# Fitting a nanobody to an Asgard peptidyl-tRNA hydrolase

Where aliphatic side chains lie among charged ones, a binder must cover the oily surface without cutting the charges off from water or a partner. A site on peptidyl-tRNA hydrolase from the Asgard archaea posed this problem to a nanobody. Nothing was assayed: all structures and binding effects were predicted by a model.

Target sequence: MDLEEIITLELKQVLILRKDLKMSKGKAAAQASHAAVSAAIKMMRQNPALFNKWWNGGQMKVVLAVESETQLEEIESRIRRSGVFVAKINDAGRTQLPPGTTTALGIGPHNQLEIEKITSTLKLY

Starting nanobody: QVQLQESGGGLVQAGSSLRLACAATGSVYLINAMGWYRQAPGKQRGMVAIIASSGRTSYADSVKGRFTISRDNAKNTVYLQMNSLKPEDTATYYCHAYLRRYPGGKLVKNHYWGQGTQVTVSS

Co-folded model of the target and the binder:
Amino acid sequence: MDLEEIITLELKQVLILRKDLKMSKGKAAAQASHAAVSAAIKMMRQNPALFNKWWNGGQMKVVLAVESETQLEEIESRIRRSGVFVAKINDAGRTQLPPGTTTALGIGPHNQLEIEKITSTLKLY
Amino acid sequence: QVQLQESGGGLVQAGSSLRLACAATGSVYLINAMGWYRQAPGKQRGMVAIIASSGRTSYADSVKGRFTISRDNAKNTVYLQMNSLKPEDTATYYCHAYLRRYPGGKLVKNHYWGQGTQVTVSS
């Protein structure tokens, strides 16, 4: 098995946070956690075989940043058009953010190479 | 922009064991796979073992059952445990990191290499 073959089966979850909101470390961690759990539960129900491969393979995740709501909506739209479920996380109004503010996206677990085609221009959070 | 630091090579007798280590620094989060390659004088550099970020592994037939690649994700370090060494395992062993990027929507494949560590197995 060569390099390309070994990585074509790699799965990860991609979490995207709004860096422009300047959330505290604790708030950002909570929102990323909501995104990760919401996406994972959906995948467990829709595709348990894929979920289990990711789960037993170490639950690989990457946390990426967007700098605006517009950028987040563009990424969300592109991921949804590719047929991948996206968990959209809104603030419940328990902070200084307006109620219903979208703070994070949760994507996958899904094939790493397929997601990277859309997310590779984003920076780490 | 990945830097690789190798260690663990040396001179050993046939039947002995060695453990190679390779620590990665820099853009380590982007690494898709790491591995060990070896080159003996007069031969082409060849794959010995590779490991994906998920832990999935692949081995050259000549080392299966004797060598084990493993990864410590917390340290971004890859190990090659080499057991039952043979004179034909004598080579320079190179650590390798492989990255796939899409910096303008176009696939770019990056390869990073360590400086190599000598393994010499005497009969």

Numbering is sequential along each chain and follows no antibody scheme. At the start, the binder's CDR2 loop lay along the target's N-terminal helix, CDR3 reached both that helix and one near the C-terminus, and Tyr29 of CDR1 touched target Leu124. Each mutant was made from the baseline, the best design up to that point, and compared with it.

## 1. L30I

The predicted annotation for L30I was strongly affinity-enhancing. In CDR1, Leu30 had lacked a steady partner, whereas Ile30 rested on target Val62. Nearby, binder Val28 gained a main-chain hydrogen bond with target Leu124 and contact with Lys123. Branching closer to the backbone may have seated the loop better against this nonpolar patch. The mutant became the baseline.

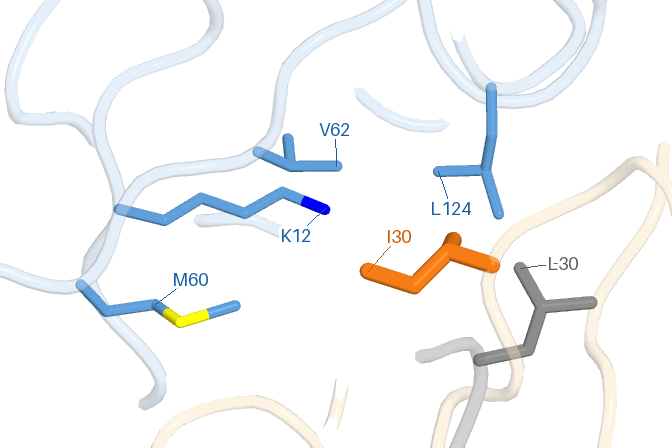
L30I beside target Lys12, Met60, Val62 and Leu124, with the old side chain gray, the new one orange and target residues blue. Throughout, dashed lines are the polar contacts of just the one model drawn; the discussion ignores those that don't recur across predictions.

## 2. R56Y/R100Y

R56Y/R100Y read as a probable large loss in affinity. Arg56 in CDR2 had touched target Ile6, while Arg100 in CDR3 had formed salt bridges with target Glu4 and Glu116. The mutant could not be placed reliably on the target. Tyrosine cannot replace an ion pair, a plausible cause, although neither change was tested alone.

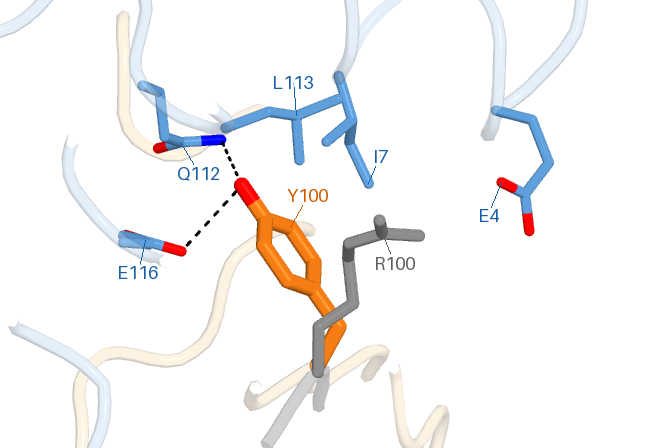
R100Y with target Glu4, Ile7, Gln112, Leu113 and Glu116.

## 3. S54V/S58D

The S54V/S58D mutant's predicted binding paralleled the baseline's. In CDR2, Val54 gave up serine's hydrogen bonds to target Glu10 but lay against Glu10, Lys12 and Met60, perhaps an even trade. Asp58, like serine, hydrogen-bonded to the backbone of target Met1. Neither change was kept.

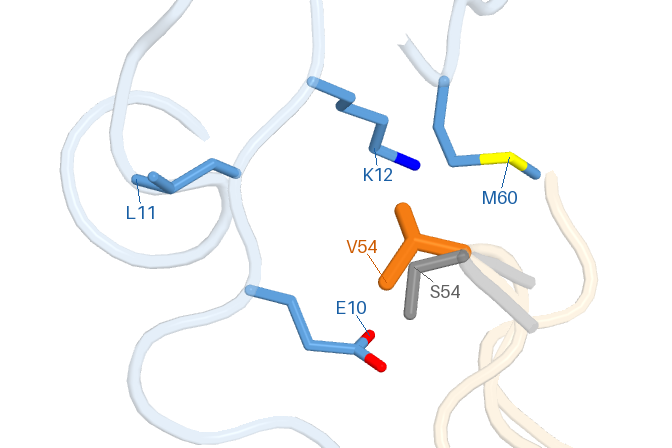
S54V with target Glu10, Leu11, Lys12 and Met60.

## 4. A33V/S58A

For A33V/S58A, the model expected binding to rise. Ala33 in CDR1 had only grazed target Leu3; the larger valine reached both Leu3 and Ile6. Ala58 lost serine's hydrogen bond but stayed against target Met1. Better coverage of the helix's oily face may have helped, though the two contributions were not separated. Both changes entered the baseline.

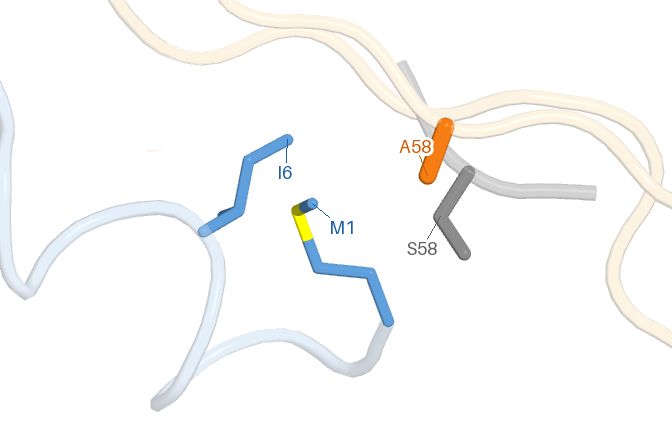
S58A with target Met1 and Ile6.

## 5. I50F/R101H

I50F/R101H was judged likely to be very detrimental to binding. Ile50 in CDR2 had spanned target Leu3 and Ile6, but phenylalanine met only Leu3. In CDR3, His101 lost arginine's hydrogen bond to the backbone of target Ser120. The binder shifted, breaking CDR1's main-chain bond to target Leu124. Either the bulky phenyl ring or histidine's shorter reach could have been responsible.

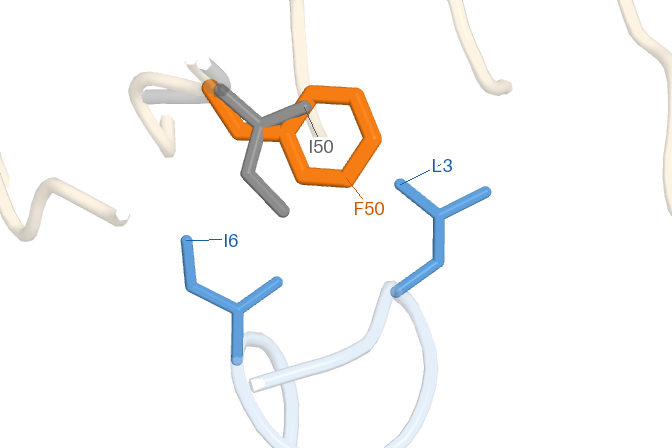
I50F with target Leu3 and Ile6, the old binder laid onto the new pose.

## 6. V28I

According to the prediction, V28I made the binder worse at holding the target. Ile28 in CDR1 kept valine's contact with target Lys123 and its main-chain bond to Leu124. Binder Arg56, in another loop, lost a hydrogen bond to the backbone of target Ile6, but the local contacts did not explain the decline.

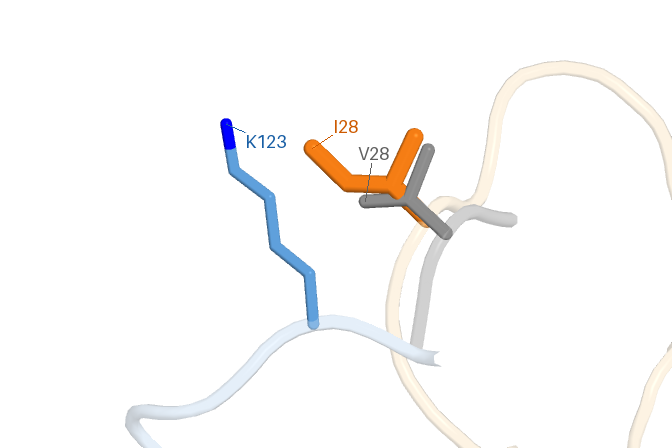
V28I with target Lys123.

## 7. R56F/T57F

The computed annotation for R56F/T57F was strongly affinity-reducing. Arg56 had hydrogen-bonded to the backbone of target Glu5 and Ile6. Phe56 lay against Ile6, Leu9 and Glu10 without those bonds, while binder position 57 stayed marginal to the interface. This stretch of helix may have suited a flexible hydrogen-bond donor better than a ring.

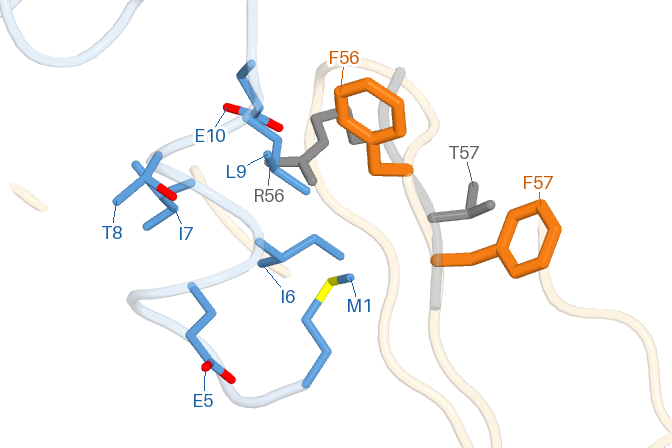
R56F/T57F with target Met1 and Glu5 through Glu10.

## 8. I50L/S53K

The model's reading of I50L/S53K was a probable steep loss in affinity. In CDR2, Ile50 had covered target Leu3 and Ile6, and Ser53 had hydrogen-bonded to target Glu10 and Lys12. No dependable arrangement emerged for the mutant. A long cation beside Lys12 might have brought crowding or repulsion, but leucine's different shape could also have mattered.

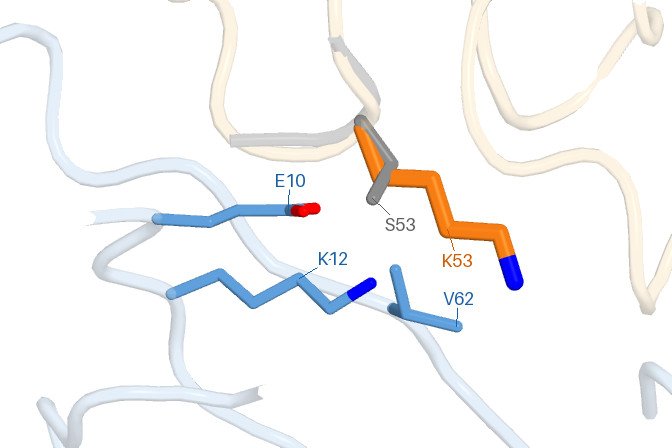
S53K with target Glu10, Lys12 and Val62, the mutant laid onto the earlier design's pose.

## 9. Y29L/A52Y

In predicted binding, Y29L/A52Y fell far short of the baseline. Leu29 retained target Lys123 but lost Leu122. Tyr52 in CDR2 touched target Ile7 as well as alanine's partner Ile6, yet binder Val33 and Ile50 both lost Ile6, and Ile50 lost Leu3 too. The large ring may have propped its neighbors off the helix.

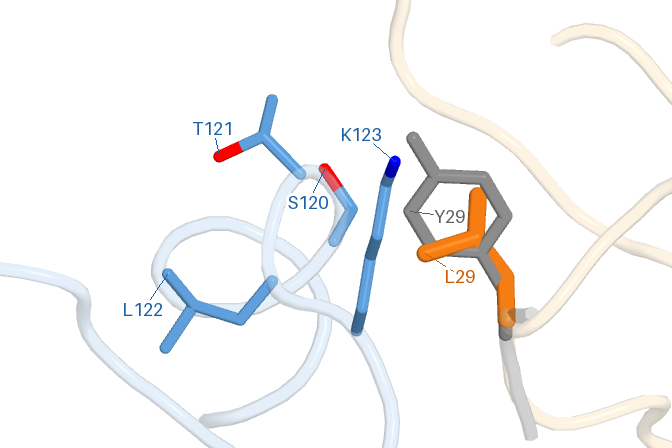
Y29L with target Ser120, Thr121, Leu122 and Lys123.

## 10. I51L

For I51L, the model expected binding to fall sharply. Ile51 in CDR2 had merely brushed target Ile6, and leucine found no lasting contact. The binder nevertheless moved, and CDR1 lost contacts with target Leu122, Lys123 and Leu124. Ile51 may therefore have acted indirectly, by supporting the shape of its loop.

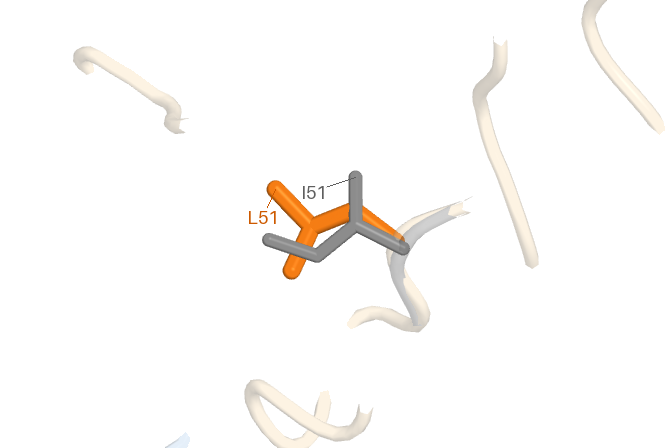
I51L, the old binder laid onto the new pose, with no target residue near enough to draw.

## 11. Y29R

Y29R was predicted to be highly detrimental to binding. Tyr29 had leaned on target Leu122 and Lys123, whereas arginine only skimmed that segment. Binder Arg56, Asn73 and Arg101 also lost hydrogen bonds to the target backbone. In this pose, the ring probably provided packing that a flexible cation could not.

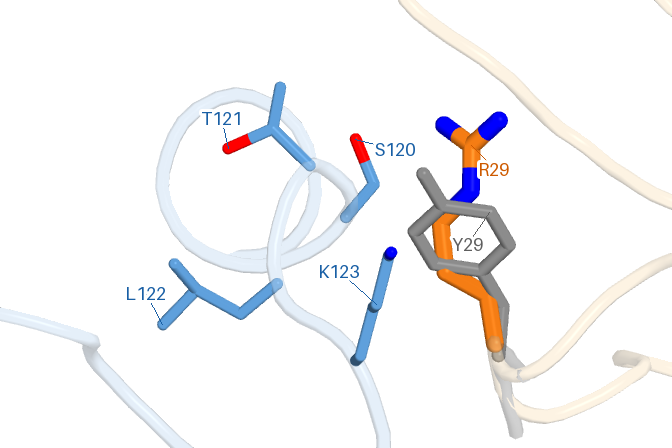
Y29R with target Ser120, Thr121, Leu122 and Lys123.

## 12. V28I/Y102G

According to the prediction, V28I/Y102G made the binder better at holding the target. Val28 had engaged target Lys123 and Leu124, and Tyr102 in CDR3 had engaged target Glu116 and Lys117; neither replacement kept a steady contact. The binder repositioned, and its Tyr29 now lay on target Val62 and hydrogen-bonded to the backbone of Lys61 and Val63.

Since V28I alone had been unfavorable, the comparison pointed to Y102G, at least alongside Ile28. Removing the ring may have freed the binder to settle differently. Both changes were carried forward.

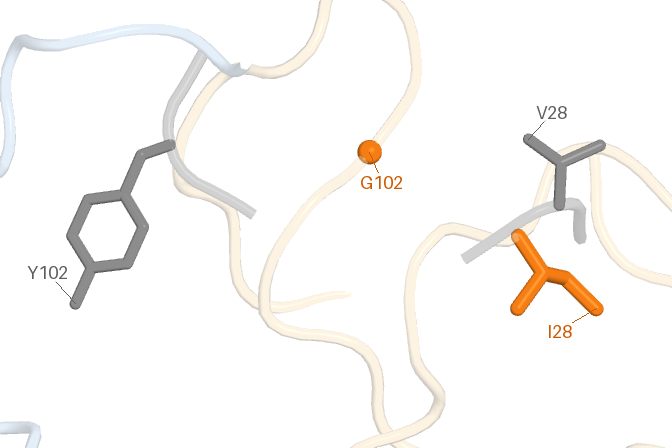
V28I/Y102G, the old binder laid onto the new pose, with no target residue near enough to draw.

## 13. R100G

The predicted annotation for R100G was strongly affinity-reducing. Arg100 had lain across target Ile7 and formed a salt bridge with Glu116. Glycine did neither, and binder Tyr29 also lost its hold on the target strand. Arginine seemed to suit this mixed surface by offering both a hydrocarbon stem and a charged tip.

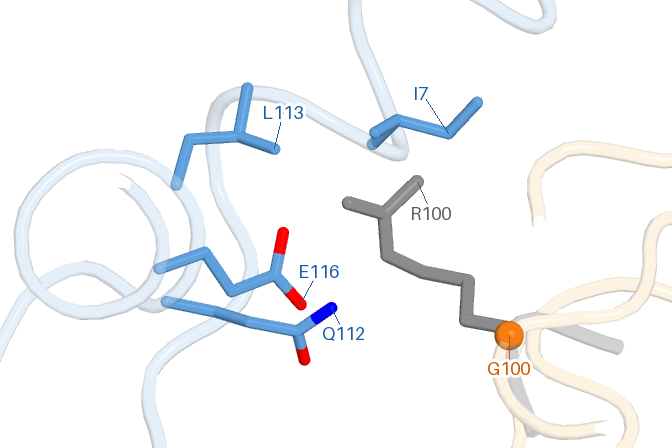
R100G with target Ile7, Gln112, Leu113 and Glu116.

## 14. S54R/A58V

S54R/A58V read as a probable large drop in affinity. Arg54 touched target Glu10 and Met60 and bonded to the backbone of Gly57, but no salt bridge replaced serine's hydrogen bond to Glu10. Val58 stayed on target Met1. Binder Val33 lost target Leu3, and Tyr29 its bond to target Val63, suggesting that added bulk disturbed the fit despite new CDR3 contacts with target Glu4.

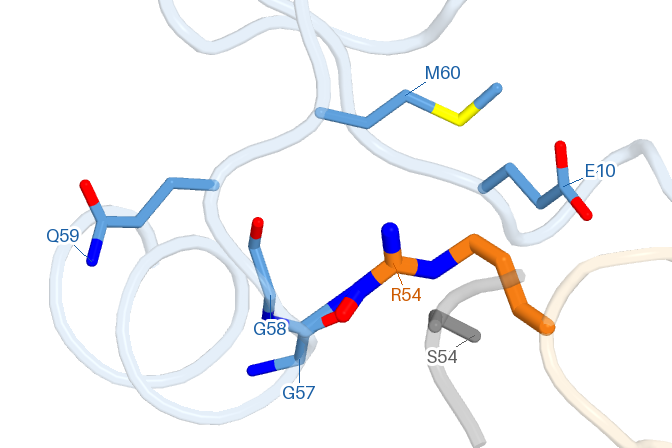
S54R with target Glu10, Gly57, Gly58, Gln59 and Met60.

## 15. Y29R/V33A

The Y29R/V33A mutant's modelled binding roughly matched the baseline's. Arg29 kept target Leu124 but lost tyrosine's strand contacts, Ala33 scarcely reached target Leu3, and binder Ile30 moved from target Met60 to Leu124. These contacts did not explain the tolerance, though the altered pose may have depended less on Tyr29. The baseline was retained.

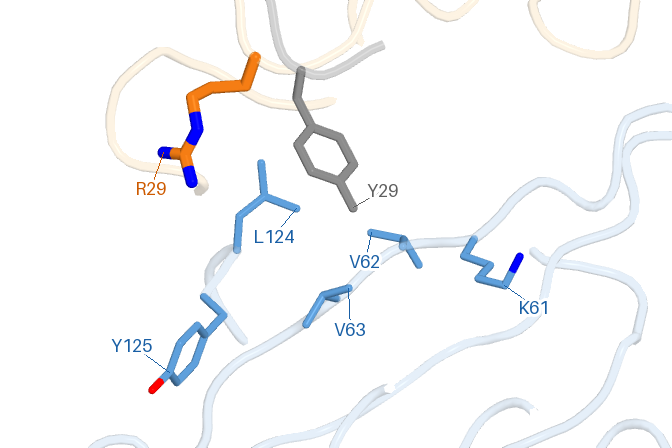
Y29R with target Lys61, Val62, Val63, Leu124 and Tyr125.

## What the site asked of a binder

The best design was mutant 12, carrying V28I/L30I/A33V/S58A/Y102G. It was predicted to bind far better than the start, through a confidently modelled interface.

Final nanobody: QVQLQESGGGLVQAGSSLRLACAATGSIYIINVMGWYRQAPGKQRGMVAIIASSGRTAYADSVKGRFTISRDNAKNTVYLQMNSLKPEDTATYYCHAYLRRGPGGKLVKNHYWGQGTQVTVSS

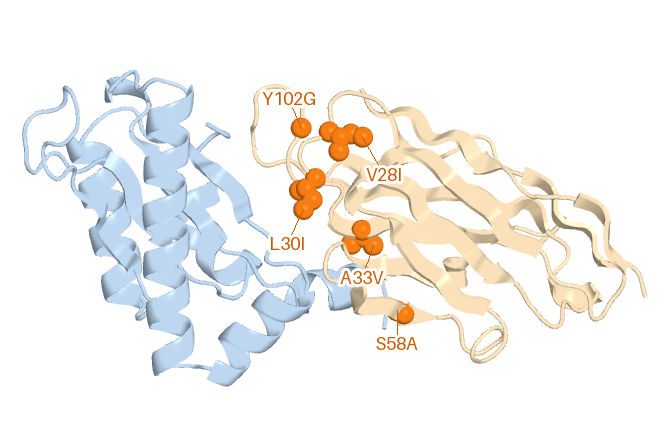
The final complex, with the target pale blue, the binder pale orange and side chains that differ from the start as orange spheres.

The predictions favored compact aliphatic side chains on the binder: Ile30 near target Met60 and Val62, Ile50 over target Leu3 and Ile6, and Ile51 in apparent support. Val33 and Ala58 were favored as a pair. Tyr98, never varied, also covered the target's N-terminal helix.

Around that core, they favored Arg100 spanning target Ile7 and Glu116, with Ser54 and Arg56 meeting target Glu10, although Val54 was tolerated alongside Asp58. Gly102 was preferred in company with Ile28, and the value of an aromatic ring at position 29 appeared to depend on the pose.

They disfavored removing Arg100 and even exchanging Ile51 for leucine. Every mutant that introduced an aromatic ring or a long cation into CDR2 also fared far worse, although each carried two changes, so that warning applies to the loop more firmly than to any single position.